Variants of a minibinder against an HTH cro/C1-type protein

The starting design was a 70-residue, three-helix minibinder set against a largely helical surface of an HTH cro/C1-type domain-containing protein from Hyphomicrobiales. All structures and binding outcomes here are predictions, with no experimental measurements behind them.

Target sequence: MGEIQKLTIDGKGYVLLSEDDYQDLVDISEARAAKARIGAGEETWPEDVVKALIAGEDPVRVFRKHRGMSIKELAEKSGLSQPYLSEIETGKKEGSLDALRSIASALDVDLDDVA

Starting design: SEARRKGLRVIKWLLPFIKQLVEAVEEGDEEAVEETIGKIIEQIEEAAERGEVDAEDMKRFLRAFVEELR

Co-folded model of the target and the binder:
């Protein structure tokens, strides 16, 4: 990281960073967060689940299959209709934030995993 | 911002490989370190081909993470 230039405007302090220096700070912060998650024992997924997600399969479907749930069972647990869930899994609908929260709770995953 | 949020989600999904990397480094198993780095790069390139992440950004993350381990 290079030398940091500082400014004061109306009594508030600001810093000037190149875009590369800013991105370096973001990368270090994200790396430390990842290390902290591993140290805290955050649930991780098997390689086949990870590969399916990276390959672009819909996360709701990937995690549903991983949990051994039929779409009917997910509908019952999430309180959503089967047709609606099917449209989310196939990409025909994005799902509201509230719907995705219900799905995440039913699958026992974080909202970030499916949203 | 949406691209960044997607990148963070990909990082979270890659945690199992990152955990393997941490374990390999802690054990001093250099062959496992190289193999695991290769697995992570493969997944980064797959995600980048689909337009989910920027490969350069993700490789910068991986470099920062490896430096943090050492």

Binder helix 1 made most of the contacts, pairing basic side chains with target acids and laying nonpolar ones on hydrophobic patches. Helix 2 rested on target Ile54 and Ala55, and helix 3 ran along the target from Gln23 to Lys35. Below, residues belong to the binder unless marked as the target's.

Trial 1 changed Ile18, which lay against target Ile38, to Leu. Predicted binding was greatly reduced. The variant could not be placed reliably, and the contacts did not explain so large an effect from so mild an edit.

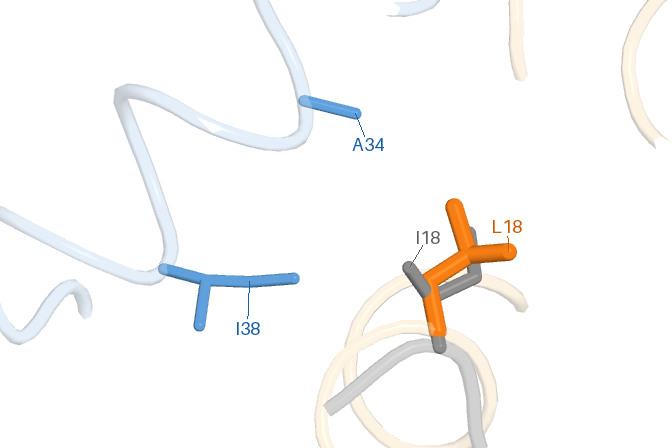
Ile18 to Leu, overlaid on the earlier pose, with the old side chain gray, the new one orange and target Ala34 and Ile38 blue. The close-ups each come from a single predicted structure, whose polar contacts are dashed; the text counts only contacts that most of the models share.

Trial 2 combined Leu8 to Arg with Leu14 to Tyr. Leu8 had leaned on target Glu30, while Leu14 grazed target Val50 and Ile54. The pair was predicted to be strongly deleterious. No dependable binding mode emerged; either larger side chain may have disturbed the seating of helix 1.

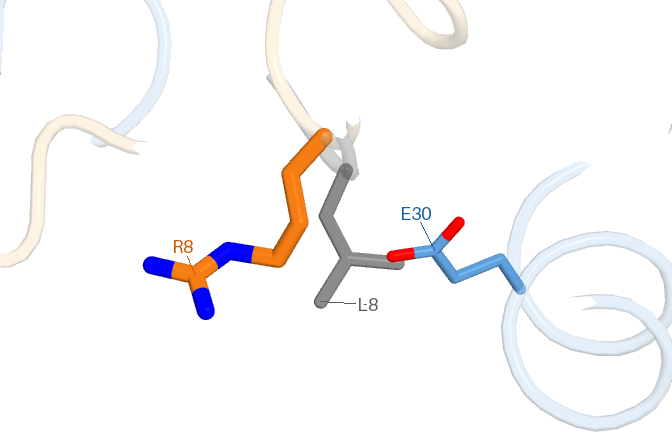
Leu8 to Arg beside target Glu30.

Trial 3 made Trp13 to His, Leu15 to Gln and Gln20 to Lys. Trp13 had covered target Leu53 and Pro59, Leu15 had touched target Ala34, Arg37 and Ile38, and Gln20 had hydrogen-bonded to target Glu47. The modelled interaction got much weaker. Placement was uncertain, plausibly because two hydrophobic anchors became polar at once.

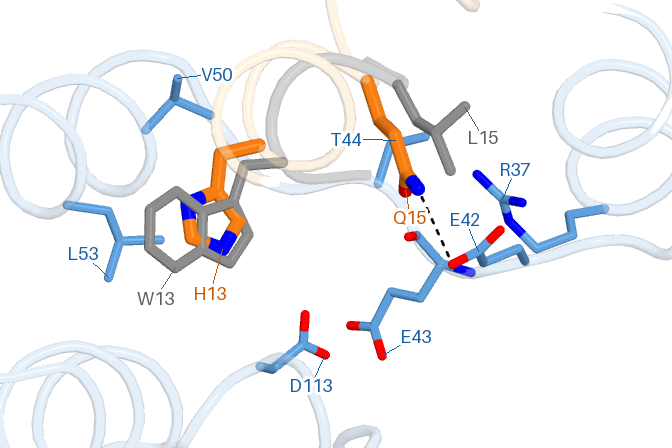
Trp13 to His and Leu15 to Gln, with target Arg37, Glu42 and Leu53.

Trial 4 paired Leu15 to His, at the same patch around target Ile38, with Ala64 to Ser, where alanine had met target Asp27. This was predicted to impair binding. The complex was poorly defined, and added polarity at either snug contact could have been responsible.

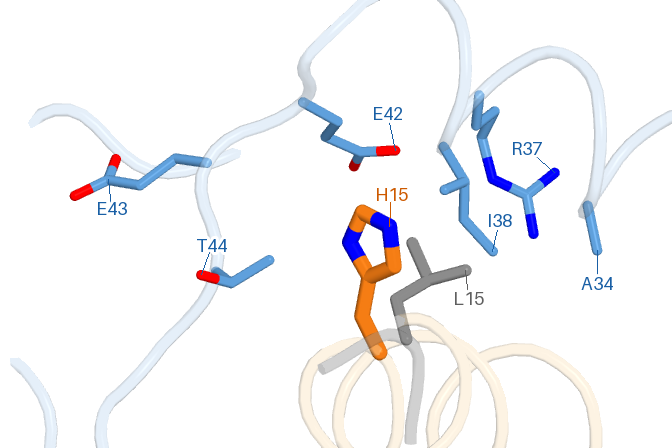
Leu15 to His among target Ala34, Arg37 and Ile38.

Trial 5 changed only Trp13 to Lys, replacing the ring over target Leu53 and Pro59. The variant was expected to be a far weaker binder. It found no convincing fit, suggesting that a flexible, charged chain cannot replace a broad ring on this nonpolar patch.

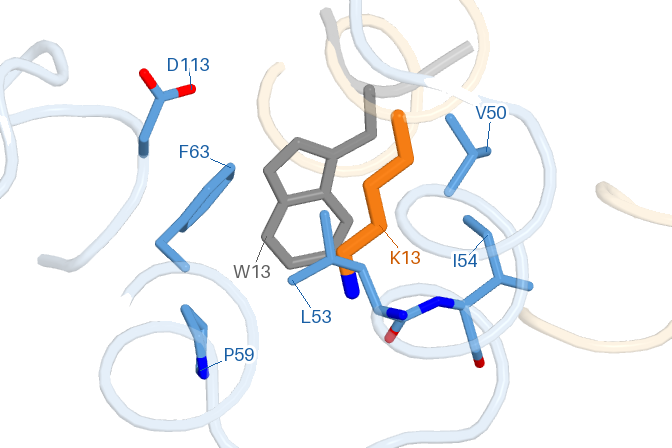
Trp13 to Lys, overlaid on the earlier pose near target Leu53, Pro59 and Phe63.

Trial 6 made Lys12 to Leu and Leu15 to Phe. Lys12 had formed salt bridges with target Glu42, Asp110 and Asp113, while Leu15 sat against target Arg37 and Ile38. Predicted binding was sharply reduced, leaving no trustworthy arrangement. Leucine cannot pair with acids and phenylalanine may have crowded its site, but the effects were not separated.

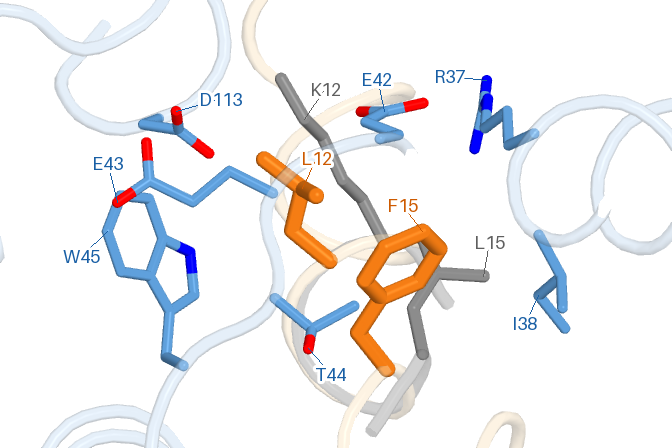
Lys12 to Leu and Leu15 to Phe, overlaid on the earlier pose near target Ile38, Glu42 and Asp113.

Trial 7 combined Arg4 to Val with Arg5 to Glu. Arg4 had bridged to target Glu30, and Arg5 had no lasting contact. The edits were predicted to be highly deleterious. The binder's position was unresolved, perhaps because it had lost positive charge facing an acidic surface.

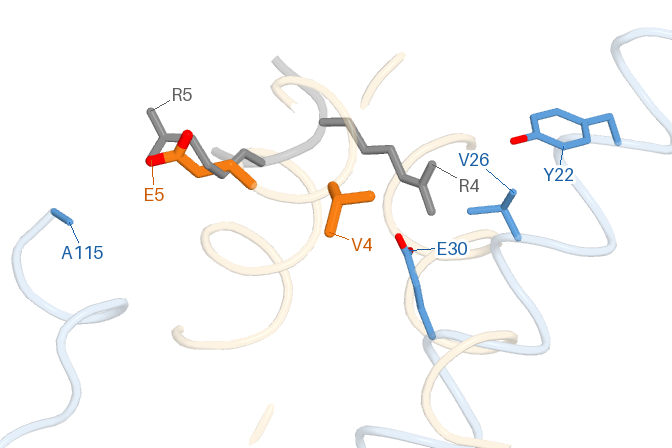
Arg4 to Val and Arg5 to Glu, overlaid on the earlier pose near target Glu30 and Ala115.

Trial 8, still from the starting design, changed Gly7 to Lys. The glycine had made no consistent contact. Predicted binding was greatly improved, and this became the working design. Lys7 lay along target Glu30 and formed a salt bridge with it, probably the main gain. Elsewhere, Arg9 gained contact with target Asp112 and Lys12 settled against target Asp110 and Asp113, although Arg60 lost a bridge to target Asp24.

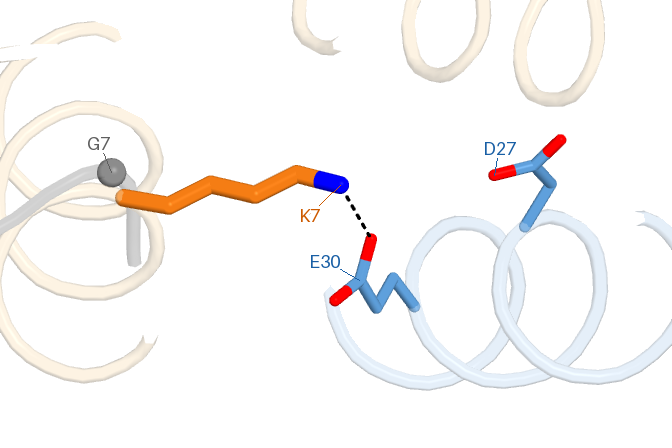
Gly7 to Lys with target Asp27 and Glu30.

Trial 9 made Lys7 to Asn, Arg50 to Gln and Arg60 to His. Lys7 and Arg60 had bridged to target Glu30 and Asp27 respectively, and Arg50 had hydrogen-bonded to the backbone of target Ile54 and Ala55. The modelled interaction became far weaker. Asn7 made no stable contact, Gln50 only rested on target Ala55, and His60 merely brushed target Asp24 and Asp27. The combined loss of bridges and hydrogen bonds was the likely cause.

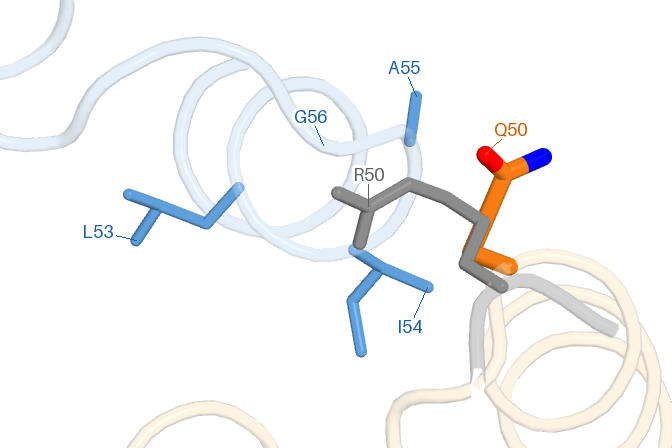
Arg50 to Gln beside target Ile54, Ala55 and Gly56.

Trial 10 joined Ile18 to Leu with Glu46 to Ile. Ile18 had touched target Ile38, and Glu46 had lain on target Ile54 and Ala55. The pair was predicted to be beneficial, and both edits were carried forward. Ile46 met target Ile54, while Leu18 only skimmed target Ala34 and Ile38. Since Leu18 alone had fared badly in the starting design, the likelier benefit was replacing an acid with a hydrocarbon on a nonpolar surface, though Lys7 had also changed the background.

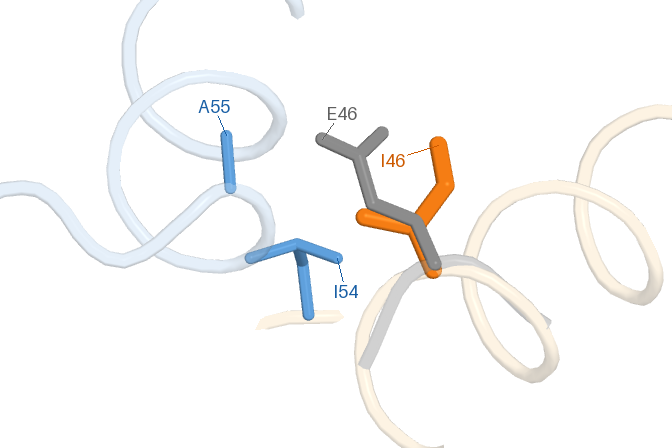
Glu46 to Ile with target Ile54 and Ala55.

Trial 11 changed Arg9 to Ile. The arginine had hydrogen-bonded to the backbone of Ala115, the target's last residue. The edit was predicted to impair binding severely. No clear pose remained, possibly because isoleucine offers neither a side-chain hydrogen bond nor a charge to that acidic tail.

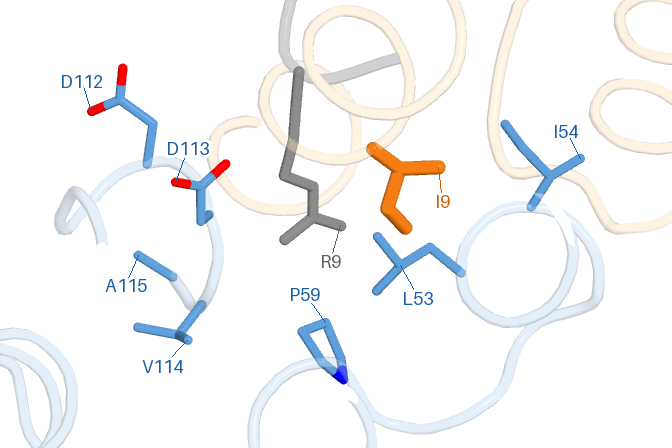
Arg9 to Ile, overlaid on the earlier pose near target Asp112, Asp113 and Ala115.

Trial 12 changed Gln43, which touched target Ile54, to Leu. Predicted binding was essentially unchanged, and the edit was not kept. Leu43 made the same contact, which apparently accepted either chemistry.

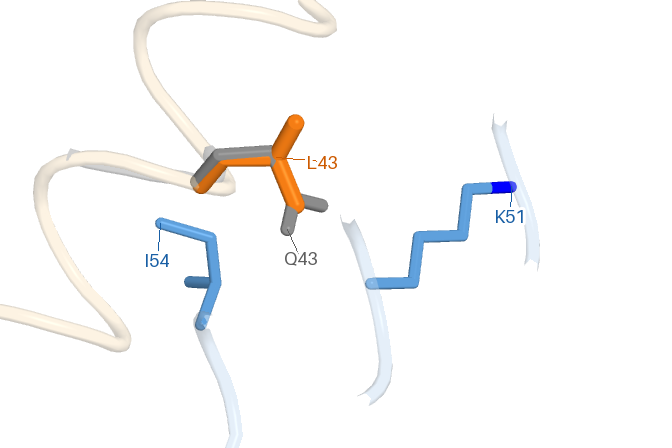
Gln43 to Leu beside target Lys51 and Ile54.

Trial 13 made Lys12 to Tyr and Leu15 to Tyr. Lys12 had held its salt bridges despite the like charge of nearby target Arg37, and Leu15 had touched target Arg37, Ile38 and Glu42. The variant was expected to be a weaker binder. Tyr12 hydrogen-bonded to target Asp113, and Tyr15 to target Arg37 while leaving target Ile38. These bonds probably did not repay the lost charge pairing and hydrophobic contact.

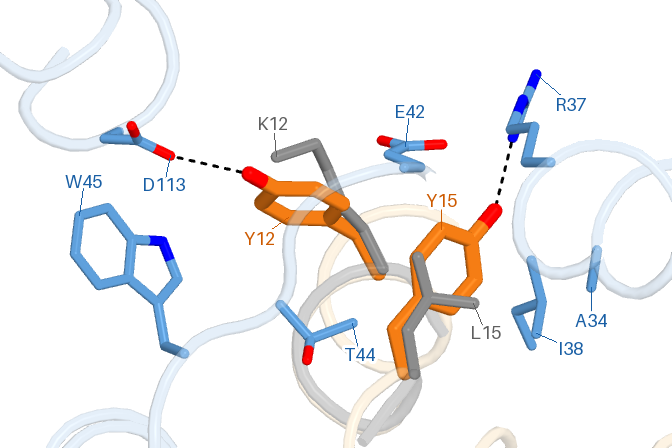
Lys12 to Tyr and Leu15 to Tyr, with target Arg37, Glu42 and Asp113.

Trial 14 changed Arg4, the partner of target Glu30, to Glu. The modelled interaction got much weaker, with no settled orientation. Repulsion may have contributed, but the feature shared with trial 7 was the loss of the arginine's salt bridge.

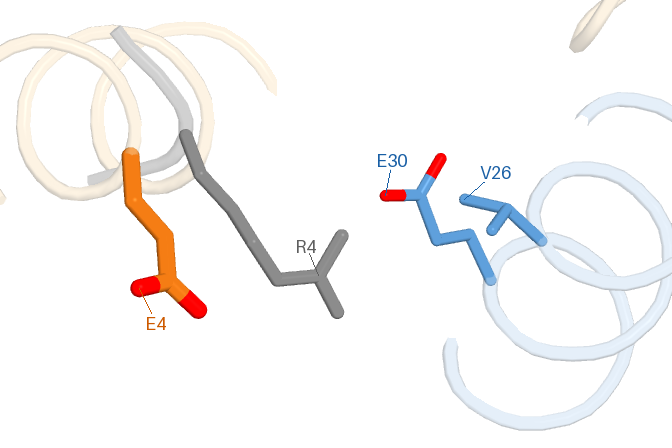
Arg4 to Glu, overlaid on the earlier pose near target Val26 and Glu30.

Trial 15 made Pro16 to Gly, Val22 to Gln and Ile46 to Val. Pro16 had sat on target Thr44 and Val50, Val22 had grazed target Ile38, and Ile46 had met target Ile54. The set was predicted to improve binding and entered the working design. Gly16 and Gln22 hardly reached the target, Val46 stayed on target Ile54, and Val10 joined it there. Removing a mid-helix proline may have let helix 1 seat better, but no edit was isolated.

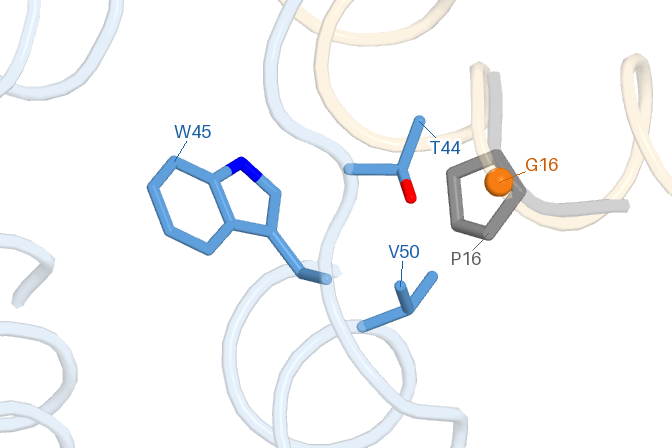
Pro16 to Gly with target Thr44, Trp45 and Val50.

Trial 16 made Lys12 to Arg, Trp13 to Phe and Leu18 to Asn. Lys12 had engaged its acidic cluster, Trp13 had covered target Leu53 and Pro59 and bonded to the backbone of target Asp113, and Leu18 had skimmed target Ala34 and Ile38. Predicted binding was greatly reduced. Arg12 bridged to target Glu42 and Asp113 but not Asp110. Phe13 touched target Leu53 and Ile54, losing target Pro59 and the hydrogen bond, and Asn18 met target Ile38. Keeping charge and aromatic character was seemingly not enough, although Asn18 may have shared the blame.

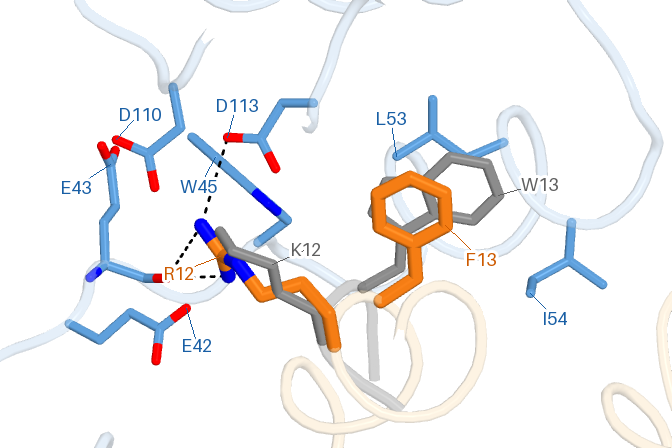
Lys12 to Arg and Trp13 to Phe, with target Glu42, Leu53, Asp110 and Asp113.

The best design was that of trial 15, expected to be a far stronger binder than the start. It carried Gly7 to Lys, Pro16 to Gly, Ile18 to Leu, Val22 to Gln and Glu46 to Val.

Final design: SEARRKKLRVIKWLLGFLKQLQEAVEEGDEEAVEETIGKIIEQIEVAAERGEVDAEDMKRFLRAFVEELR

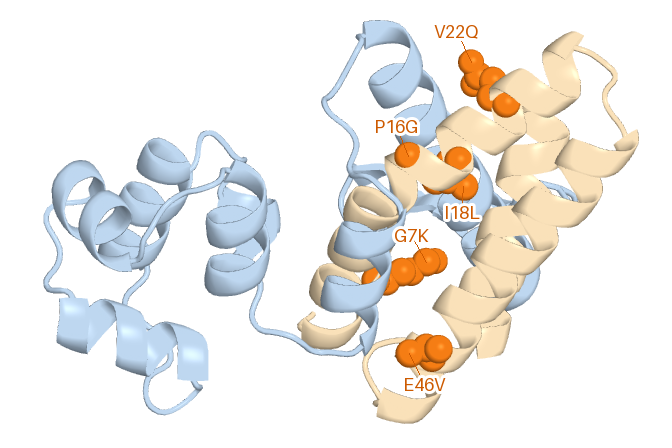
The final complex, with the target pale blue, the binder pale orange and side chains that differ from the start as orange spheres.

The predictions favored a binder whose first helix brings positive charge to this target's acids: Arg4 and Lys7 at target Glu30, Arg9 at the target's tail, and Lys12 among target Glu42, Asp110 and Asp113. They also favored nonpolar cover from Trp13 on target Leu53 and Pro59, Leu15 by target Ile38, and a branched hydrocarbon at position 46 on target Ile54. Support was most direct for positions 4, 7, 9 and 13, each edited alone; for the rest, as for Arg50 and Arg60, it came from combined edits. Position 43 accepted Gln or Leu. The predictions argued against removing or reversing the basic charges, replacing the tryptophan, and combinations that put a polar or aromatic side chain at position 15.